# Designing a minibinder against the Dbp7 helicase

The target was the helicase ATP-binding domain of the ATP-dependent RNA helicase dbp7 from Schizosaccharomyces pombe.

Target sequence: ALLNTDDKDAFIEAQTGSGKTLAYLLPIVQRLIRLPKNLHTRTSGIYAVIMAPTRELCQQIYNVANKLNNNPLSHWIVSCNVIGGEKKKSEKARIRKGVNILIGTPGRLADHLENTEALDVSQVRWVVLDEGDRLMDMGFEETLTKILSYLESQSSIIKKDLSIPSRKVTMLCSATMKDTVKRLSDSALKDALYL

Starting binder: DDEIEKLYDEYSEFVFNIFDILIEAQVALLASSSSSSSSSSSSSSSAEEEFEKAWDIFQAYSKRMAKDKARIIEEKRKQ

Folding the sequences together gives this model.
């Protein structure tokens, strides 16, 4: 499979659109549904963090995740947007209730990571940077660096023999390989597969 | 309980198989997009059709499984 590559980081060079969203969501969900059934609950942990440059793209990603998980085997997998435009209290309430796939814009996500006690990212196994060229063009480099560093510092001990990655896997999706995207790739990815 | 377990076993096998098909179709879509922007209609159209067919099958079977589960639970509640 595209992302079943010994849990290596990946660079996905693809045009914008919902088609590339499934390129990373499908493998993630495939691995999550193979977890032991006692972990099939929204409170089992945040396993994936997905960052995108705009509220609109985050909403598109959220919608695709919901459609993918609208079935009896994966409906336990709860996605949540943290994108601004509503009160942060409402976002905090959804996080407290339990989230498995967290989707957000970099600024709002960084705010929650700093200020939302209920947001436990110790179980994160996937980090996705969607539309990397736009993320960099919009000036998010410093914020992304902070988020990636924080996620690494909060990683828990990884249980072996589970169906999910034992280390954090970072995936970068971008339509172009500009110098800024190459800089992001060099800082965020280690020994990555280029697709 | 036993009936629901069998239903889930059948559904799990189906989901594992269909996800492999969906992922392979997605890989084909990515490959055709990156390799040729000028001749996109033949190869990418076929991969797009295969993905859409597999996705529709996945959604339809999932809806049927949810209905079967609900029916089994209701029959057991009446006992």
């Amino acid at each position: 499979a595209l992302l079943n590559t010994d849990d290596k980081d990946a660079f996905i060079e693809a045009q914008t659109g919902s088609g590339k969203t499934l390129a990373y969501l499908l493998p993630i969900v495939q691995r999550l549904i193979r977890l032991p059934k006692n972990l099939h609950t929204r409170t089992s942990g945040i396993y994936a963090v997905i960052m995108a440059p705009t509220r609109e793209l985050c909403q598109q990603i959220y919608n695709v995740a919901n459609k993918l998980n609208n079935n009896p085997l994966s409906h336990w997998i709860v996605s949540c947007n943290v994108i601004g435009g509503e009160k942060k209290k409402s976002e905090k309430a959804r996080i407290r209730k339990g989230v498995n796939i967290l989707i957000g814009t970099p600024g709002r996500l960084a705010d929650h990571l700093e200020n939302t006690e209920a947001l436990d990212v110790s179980q994160v196994r996937w980090v996705v940077l969607d539309e990397g060229d736009r993320l960099m063009d919009m000036g998010f480099e410093e914020t992304l660096t902070k988020i990636l560093s924080y996620l690494e510092s909060q990683s828990s001990i990884i249980k072996k023999d589970l169906s999910i990655p034992s280390r954090k896997v970072t995936m970068l999706c971008s339509a172009t390989m500009k110098d800024t995207v190459k800089r992001l790739s060099d800082s965020a990815l280690k020994d990555a597969l280029y697709l | 309980d036993d009936e629901i377990e069998k239903l889930y076993d059948e559904y799990s096998e189906f989901v594992f198989n269909i996800f492999d098909i969906l992922i392979e179709a997605q890989v084909a879509l990515l490959a055709s997009s990156s390799s040729s922007s000028s001749s996109s209609s033949s190869s990418s159209s076929s991969a797009e059709e295969e993905f859409e067919k597999a996705w529709d099958i996945f959604q339809a079977y999932s809806k049927r499984m949810a209905k079967d589960k609900a029916r089994i639970i209701e029959e057991k509640r009446k006992q």

Every structure and outcome here came from computational prediction, and none from an assay.

## 1. S62H

The first candidate carried S62H in the binder's second helix, where serine had rested against the target's loop residue N71.

Computed binding was weaker than for the starting design, which remained the baseline. No reliable pose emerged, but histidine's ring may have needed more room than the loop allowed.

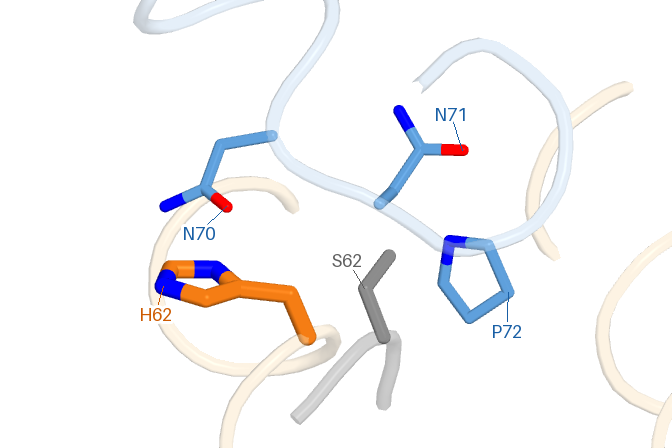
S62H beside target N70, N71 and P72, with the old side chain gray, the new one orange and target residues blue. Here and below, any dashes link polar atoms that lie close in one sampled model; the text counts only contacts that most of the models share.

## 2. Q26F

Binder Q26, in the first helix, had hydrogen-bonded to the backbone of target G19 and lain against A23. This candidate made it phenylalanine.

Predicted affinity after Q26F stood below the baseline's, and the binder's placement was uncertain. Phenylalanine has no polar side-chain group, so losing the backbone hydrogen bond was a plausible cause.

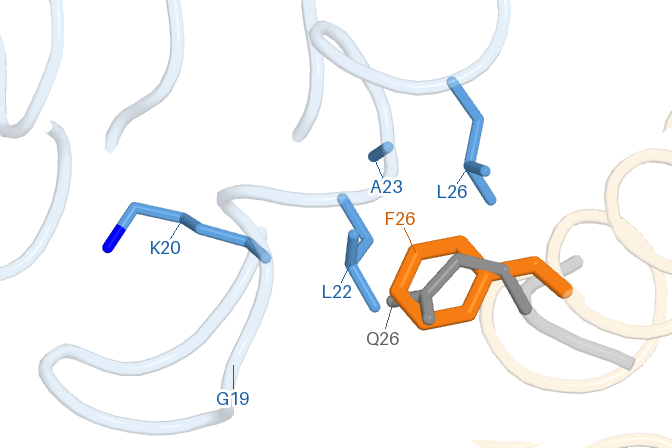
Q26F with target G19, L22, A23 and L26.

## 3. Y11F and L22V

Both mutations lay in the first helix. Binder Y11 had hydrogen-bonded to target N71 and packed along N71, P72 and L73, while binder L22 had met target L26.

The variant gave a large predicted loss of affinity and no dependable pose. Removing tyrosine's hydroxyl or shortening the leucine could each have cost a contact, but their effects could not be separated.

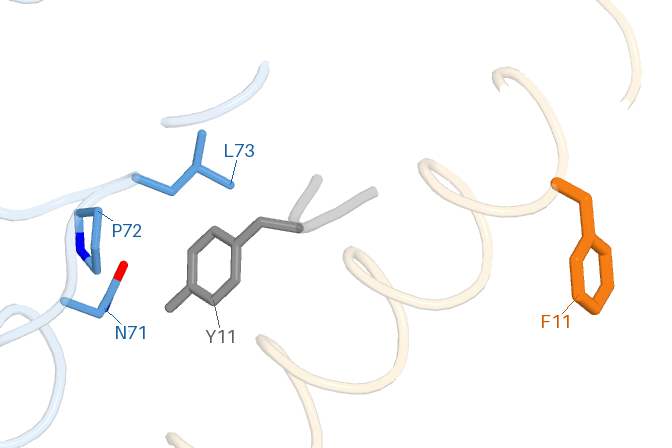
Y11F near target N71, P72 and L73, with the variant laid onto the earlier design's pose.

## 4. E5D, Y8F, L22E and Q26N

Along the binder's first helix, E5 had made no consistent contact and Y8 had only grazed target P72. Binder L22 had leaned on target L26, and binder Q26 had reached target G19 and A23.

With these mutations, the binder was expected to grip far more loosely than the baseline. The complex could not be modelled with confidence. A charge against a leucine and an amide too short to reach G19 were likely suspects, though neither was tested alone.

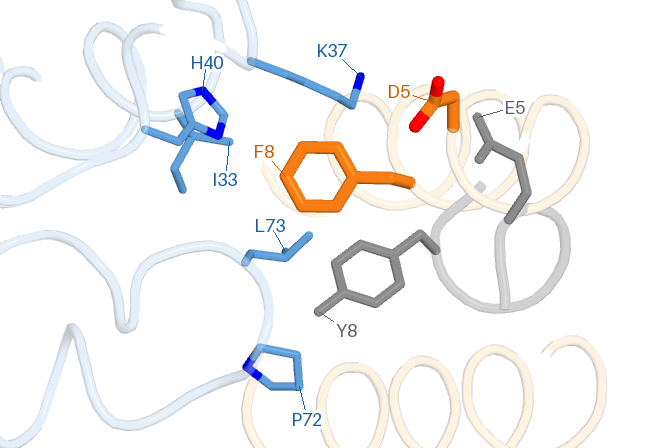
Y8F and E5D with target I33, K37, H40, P72 and L73.

## 5. F58W

Binder F58, in the second helix, had packed against target N71. This mutation enlarged it to tryptophan.

The computation gave weaker binding for F58W, without a trustworthy pose. The fused double ring may have fitted poorly beside the target's loop.

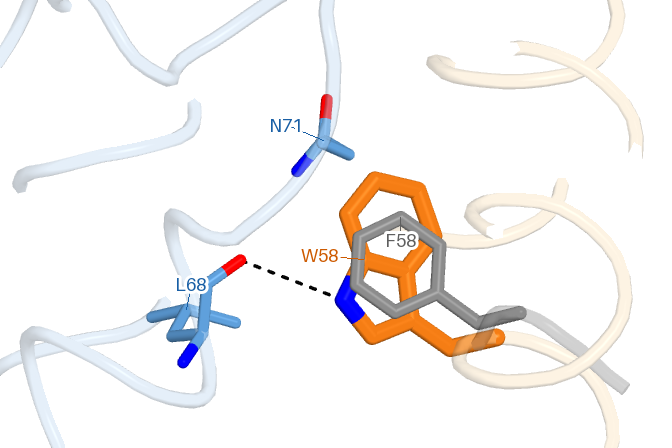
F58W beside target L68 and N71.

## 6. F51E

Binder F51, also in the second helix, had covered the target's helical residue L22. Here it became glutamate.

Modelled affinity after F51E fell below that of the baseline, and the pose was unresolved. A carboxylate is costly to strip of water, so it probably made a poor partner for a leucine.

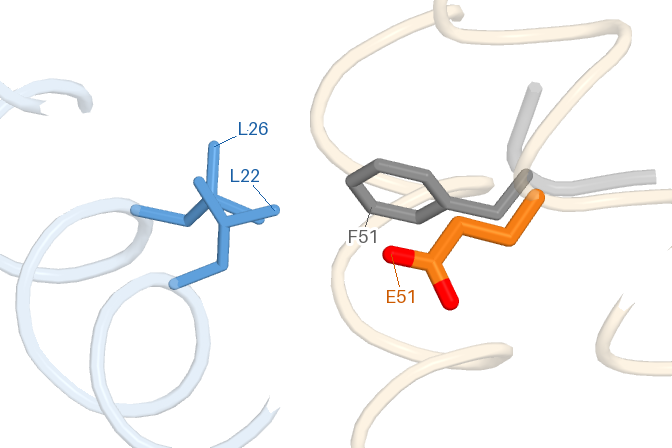
F51E near target L22 and L26.

## 7. F19W and Q26H

Binder F19, midway along the first helix, had nestled among target L26, V29, Q30 and L68. Binder Q26 had supplied the hydrogen bond to target G19.

This pair produced a large predicted loss, with no convincing arrangement of the complex. Tryptophan may have crowded its site, or histidine may have missed the backbone that glutamine reached.

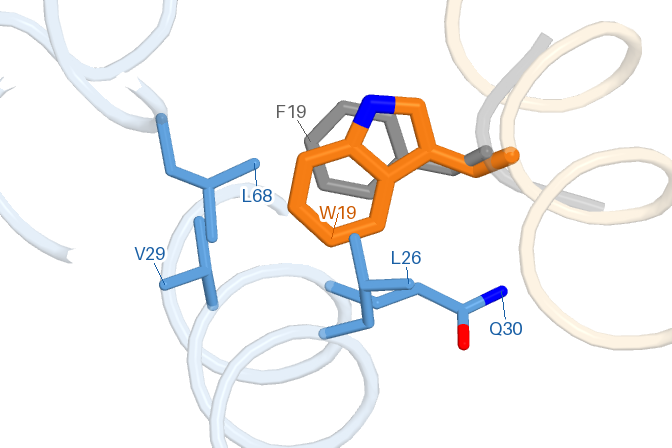
F19W among target L26, V29, Q30 and L68.

## 8. F16Y and F58E

This candidate changed both helices. Binder F16 had lain against target I33 and R34, and binder F58 against target N71.

Once both mutations were made, the predicted grip was looser than the baseline's, so the starting design still stood. No firm pose was available to explain why. Losing the ring at 58 may have mattered, but the added hydroxyl at 16 could not be excluded.

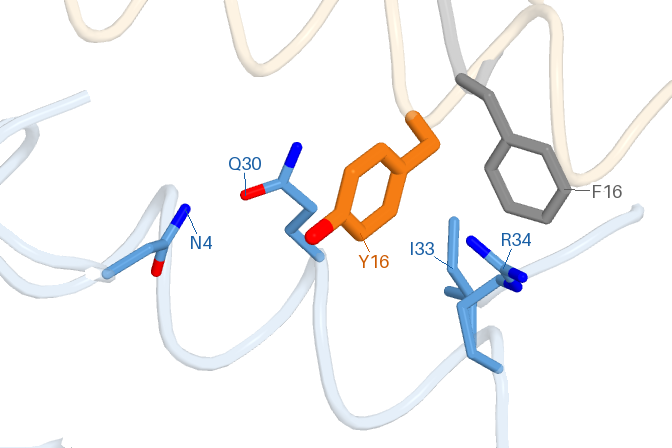
F16Y with target N4, Q30, I33 and R34.

## 9. V27F

Binder V27, in the first helix, had touched only L2 near the target's N-terminus. This candidate put phenylalanine there.

Computed binding was tighter, and V27F entered the baseline. The ring packed against target L3, I12, A23 and L195, apparently filling a hydrophobic patch that valine was too small to span.

Other contacts shifted too. Binder I23 reached target P27, and binder F16 left I33 for Q30, adding a hydrogen bond involving backbone. Binder Y11 and L30 lost their packing on target N71 and I12, respectively.

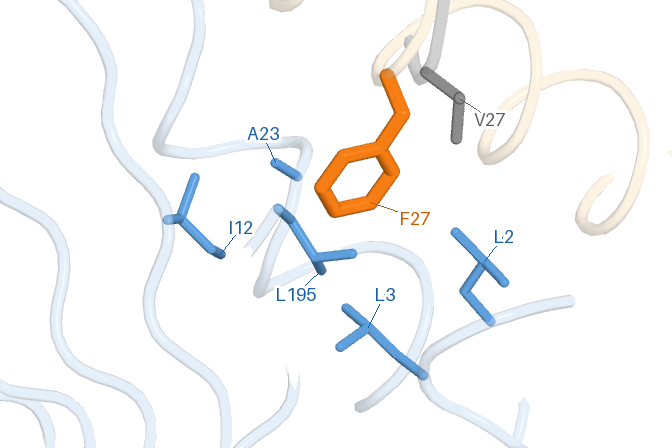
V27F with target L2, L3, I12, A23 and L195.

## 10. E13G and F19L

In the binder's first helix, E13 had only brushed target R34, whereas F19 had sat among target L26, V29, Q30 and L68.

Predicted affinity after these mutations stood far below the new baseline's, and no reliable pose was found. Glycine tends to destabilize helices and may have done so here. Leucine also offered less surface than phenylalanine, but the pair could not show whether that mattered.

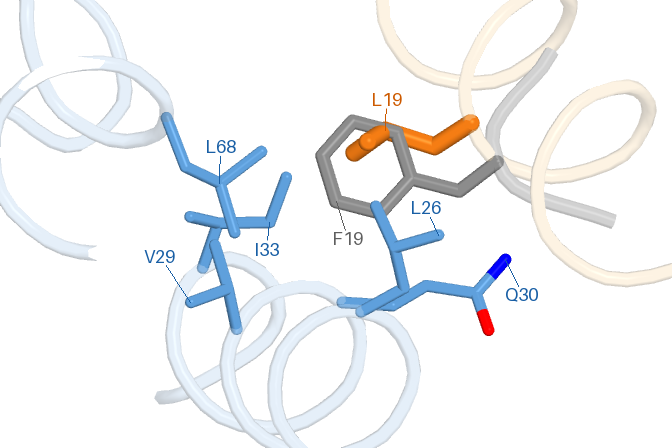
F19L among target L26, V29, Q30, I33 and L68.

## 11. Y11A

In the baseline model, binder Y11 had made only marginal contact with target L73. This mutation trimmed it to alanine.

The result was a large predicted loss of affinity. Alanine made no lasting contact, binder Y8 left target L73, and binder F16 moved from Q30 back to I33. Binder F27 picked up target L2, and binder L30 regained I12. Tyrosine may have helped seat the helix, but its faint direct contact did not explain so large a drop.

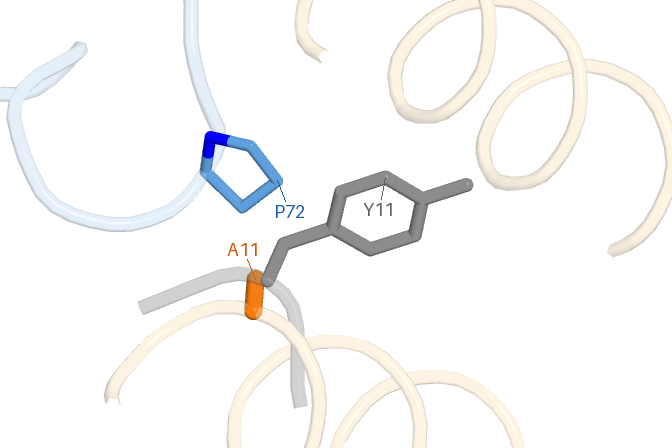
Y11A near target P72, with the old binder laid onto the new pose.

## 12. S34N

Binder S34, toward the far end of the first helix, had just skimmed the target's strand residue E13. It was changed to asparagine.

With S34N, the binder was expected to hold the target more tightly, and this candidate became the baseline. Asparagine packed against E13 and hydrogen-bonded to its backbone, while binder W55 regained contact with target K67. The longer amide side chain probably bridged a gap that serine could not.

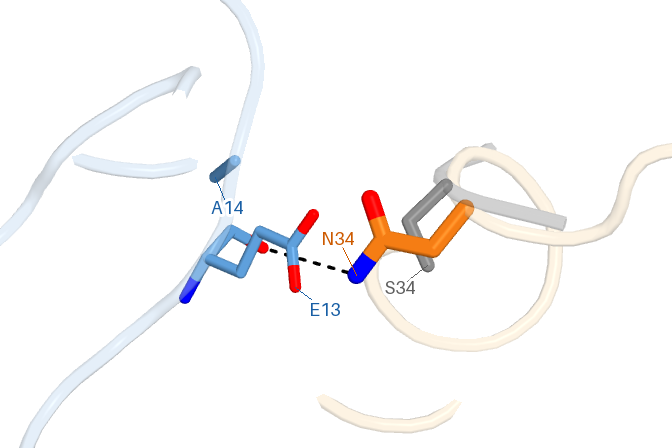
S34N beside target E13 and A14.

## 13. V15F and L29I

Both sites were in the first helix. Binder V15 had packed against target I33 and L73, while binder L29 had no regular partner on the target.

Computed binding was tighter for the pair, and both were kept. F15 lay against target N71 and L73, whereas I29 still made no persistent contact. This suggested that the ring was responsible, although it was not tested alone.

Binder D9 also gained a salt bridge to target K37, binder F58 met L68, and binder M65 met L73. Binder Y11 lost the contacts with target N71, P72 and L73 that it had shown in the preceding baseline, perhaps displaced by F15.

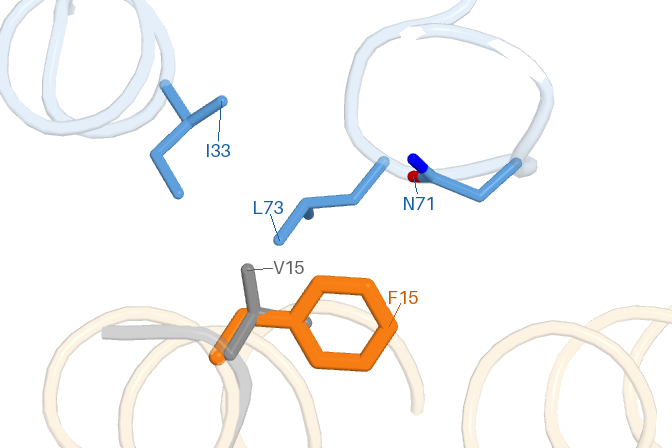
V15F with target I33, N71 and L73.

## 14. S62H

S62H was tried again on the updated baseline, where binder S62 had lightly touched target N70, N71 and P72.

Modelled affinity stood far below the baseline's, again without a credible pose. The repeated loss suggested that this position had little room for a ring, however slight serine's contacts looked.

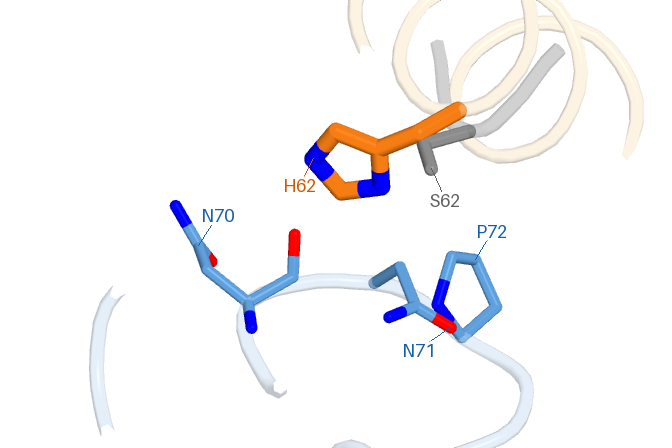
S62H against target N70, N71 and P72.

## 15. S12F, F16D, F19L and F58Y

In the first helix, binder S12 had touched target L73. Binder F16 had packed on target Q30 and R34, with a backbone hydrogen bond to Q30, and binder F19 had contacted L26, V29, Q30 and L68. In the second helix, binder F58 had rested on target L68.

The variant gave a predicted gain in affinity, and all four mutations were carried forward. F12 spread across target I33, R34 and L73. D16 kept the backbone hydrogen bond, added another to Q30 and formed a salt bridge with R34. L19 touched only Q30. Y58 still packed on L68, and now hydrogen-bonded to its backbone and to N71. Binder Y8 and I23 gained packing on target P72 and Q30, respectively.

No single mutation could be credited. Plausibly, F12 covered the nonpolar surface while D16 complemented the arginine, and tyrosine added a hydroxyl at 58 without tryptophan's bulk. F19L had also appeared in the much weaker candidate 10, so its effect either depended on its neighbors or was outweighed by them.

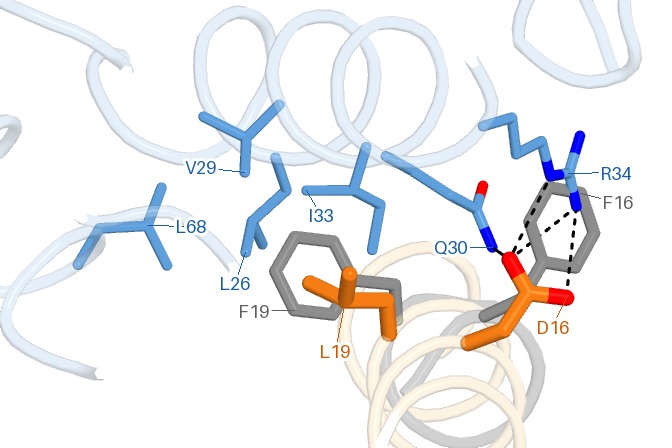
F19L and F16D with target L26, V29, Q30, I33, R34 and L68.

## What the predictions favored

Candidate 15 was the best design, with a confidently modelled interface and far stronger predicted binding than the starting design.

Final binder: DDEIEKLYDEYFEFFDNILDILIEAQFAILASSNSSSSSSSSSSSSAEEEFEKAWDIYQAYSKRMAKDKARIIEEKRKQ

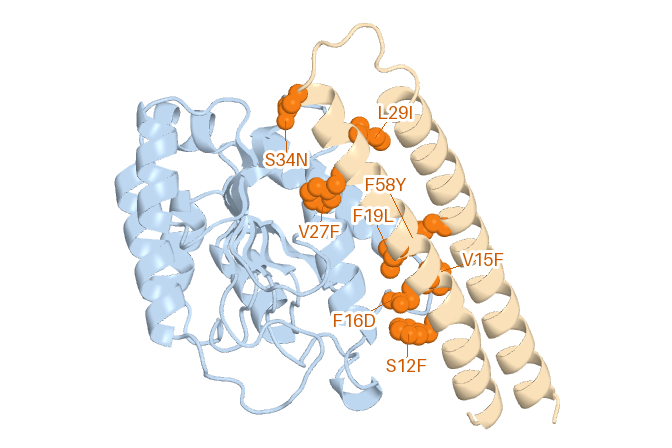
The final complex, with the target pale blue, the binder pale orange and side chains that differ from the start shown as orange spheres.

The predictions favored large nonpolar side chains over the target's hydrophobic patches. The clearest case was binder F27, against target L3, A23 and L195. Binder F12 and F15 flanked target L73, binder L22 and I23 covered target L26, and binder F51 and W55 covered target L22 and L68, respectively.

Polar side chains were favored where they reached a specific partner. Binder Q26, N34, Y58 and Y8 bonded to the target's backbone at G19, E13, L68 and P72, respectively. Acidic binder residues D9 and D16 paired with target K37 and R34, and binder D20 bonded to Q30. Of these, only N34 was introduced on its own.

On the binder, the predictions argued against histidine at 62, tryptophan at 58, phenylalanine at 26, glutamate at 51 and alanine at 11. Glycine at 13, tryptophan at 19 and valine or glutamate at 22 were also suspect, though they were tried only alongside other mutations.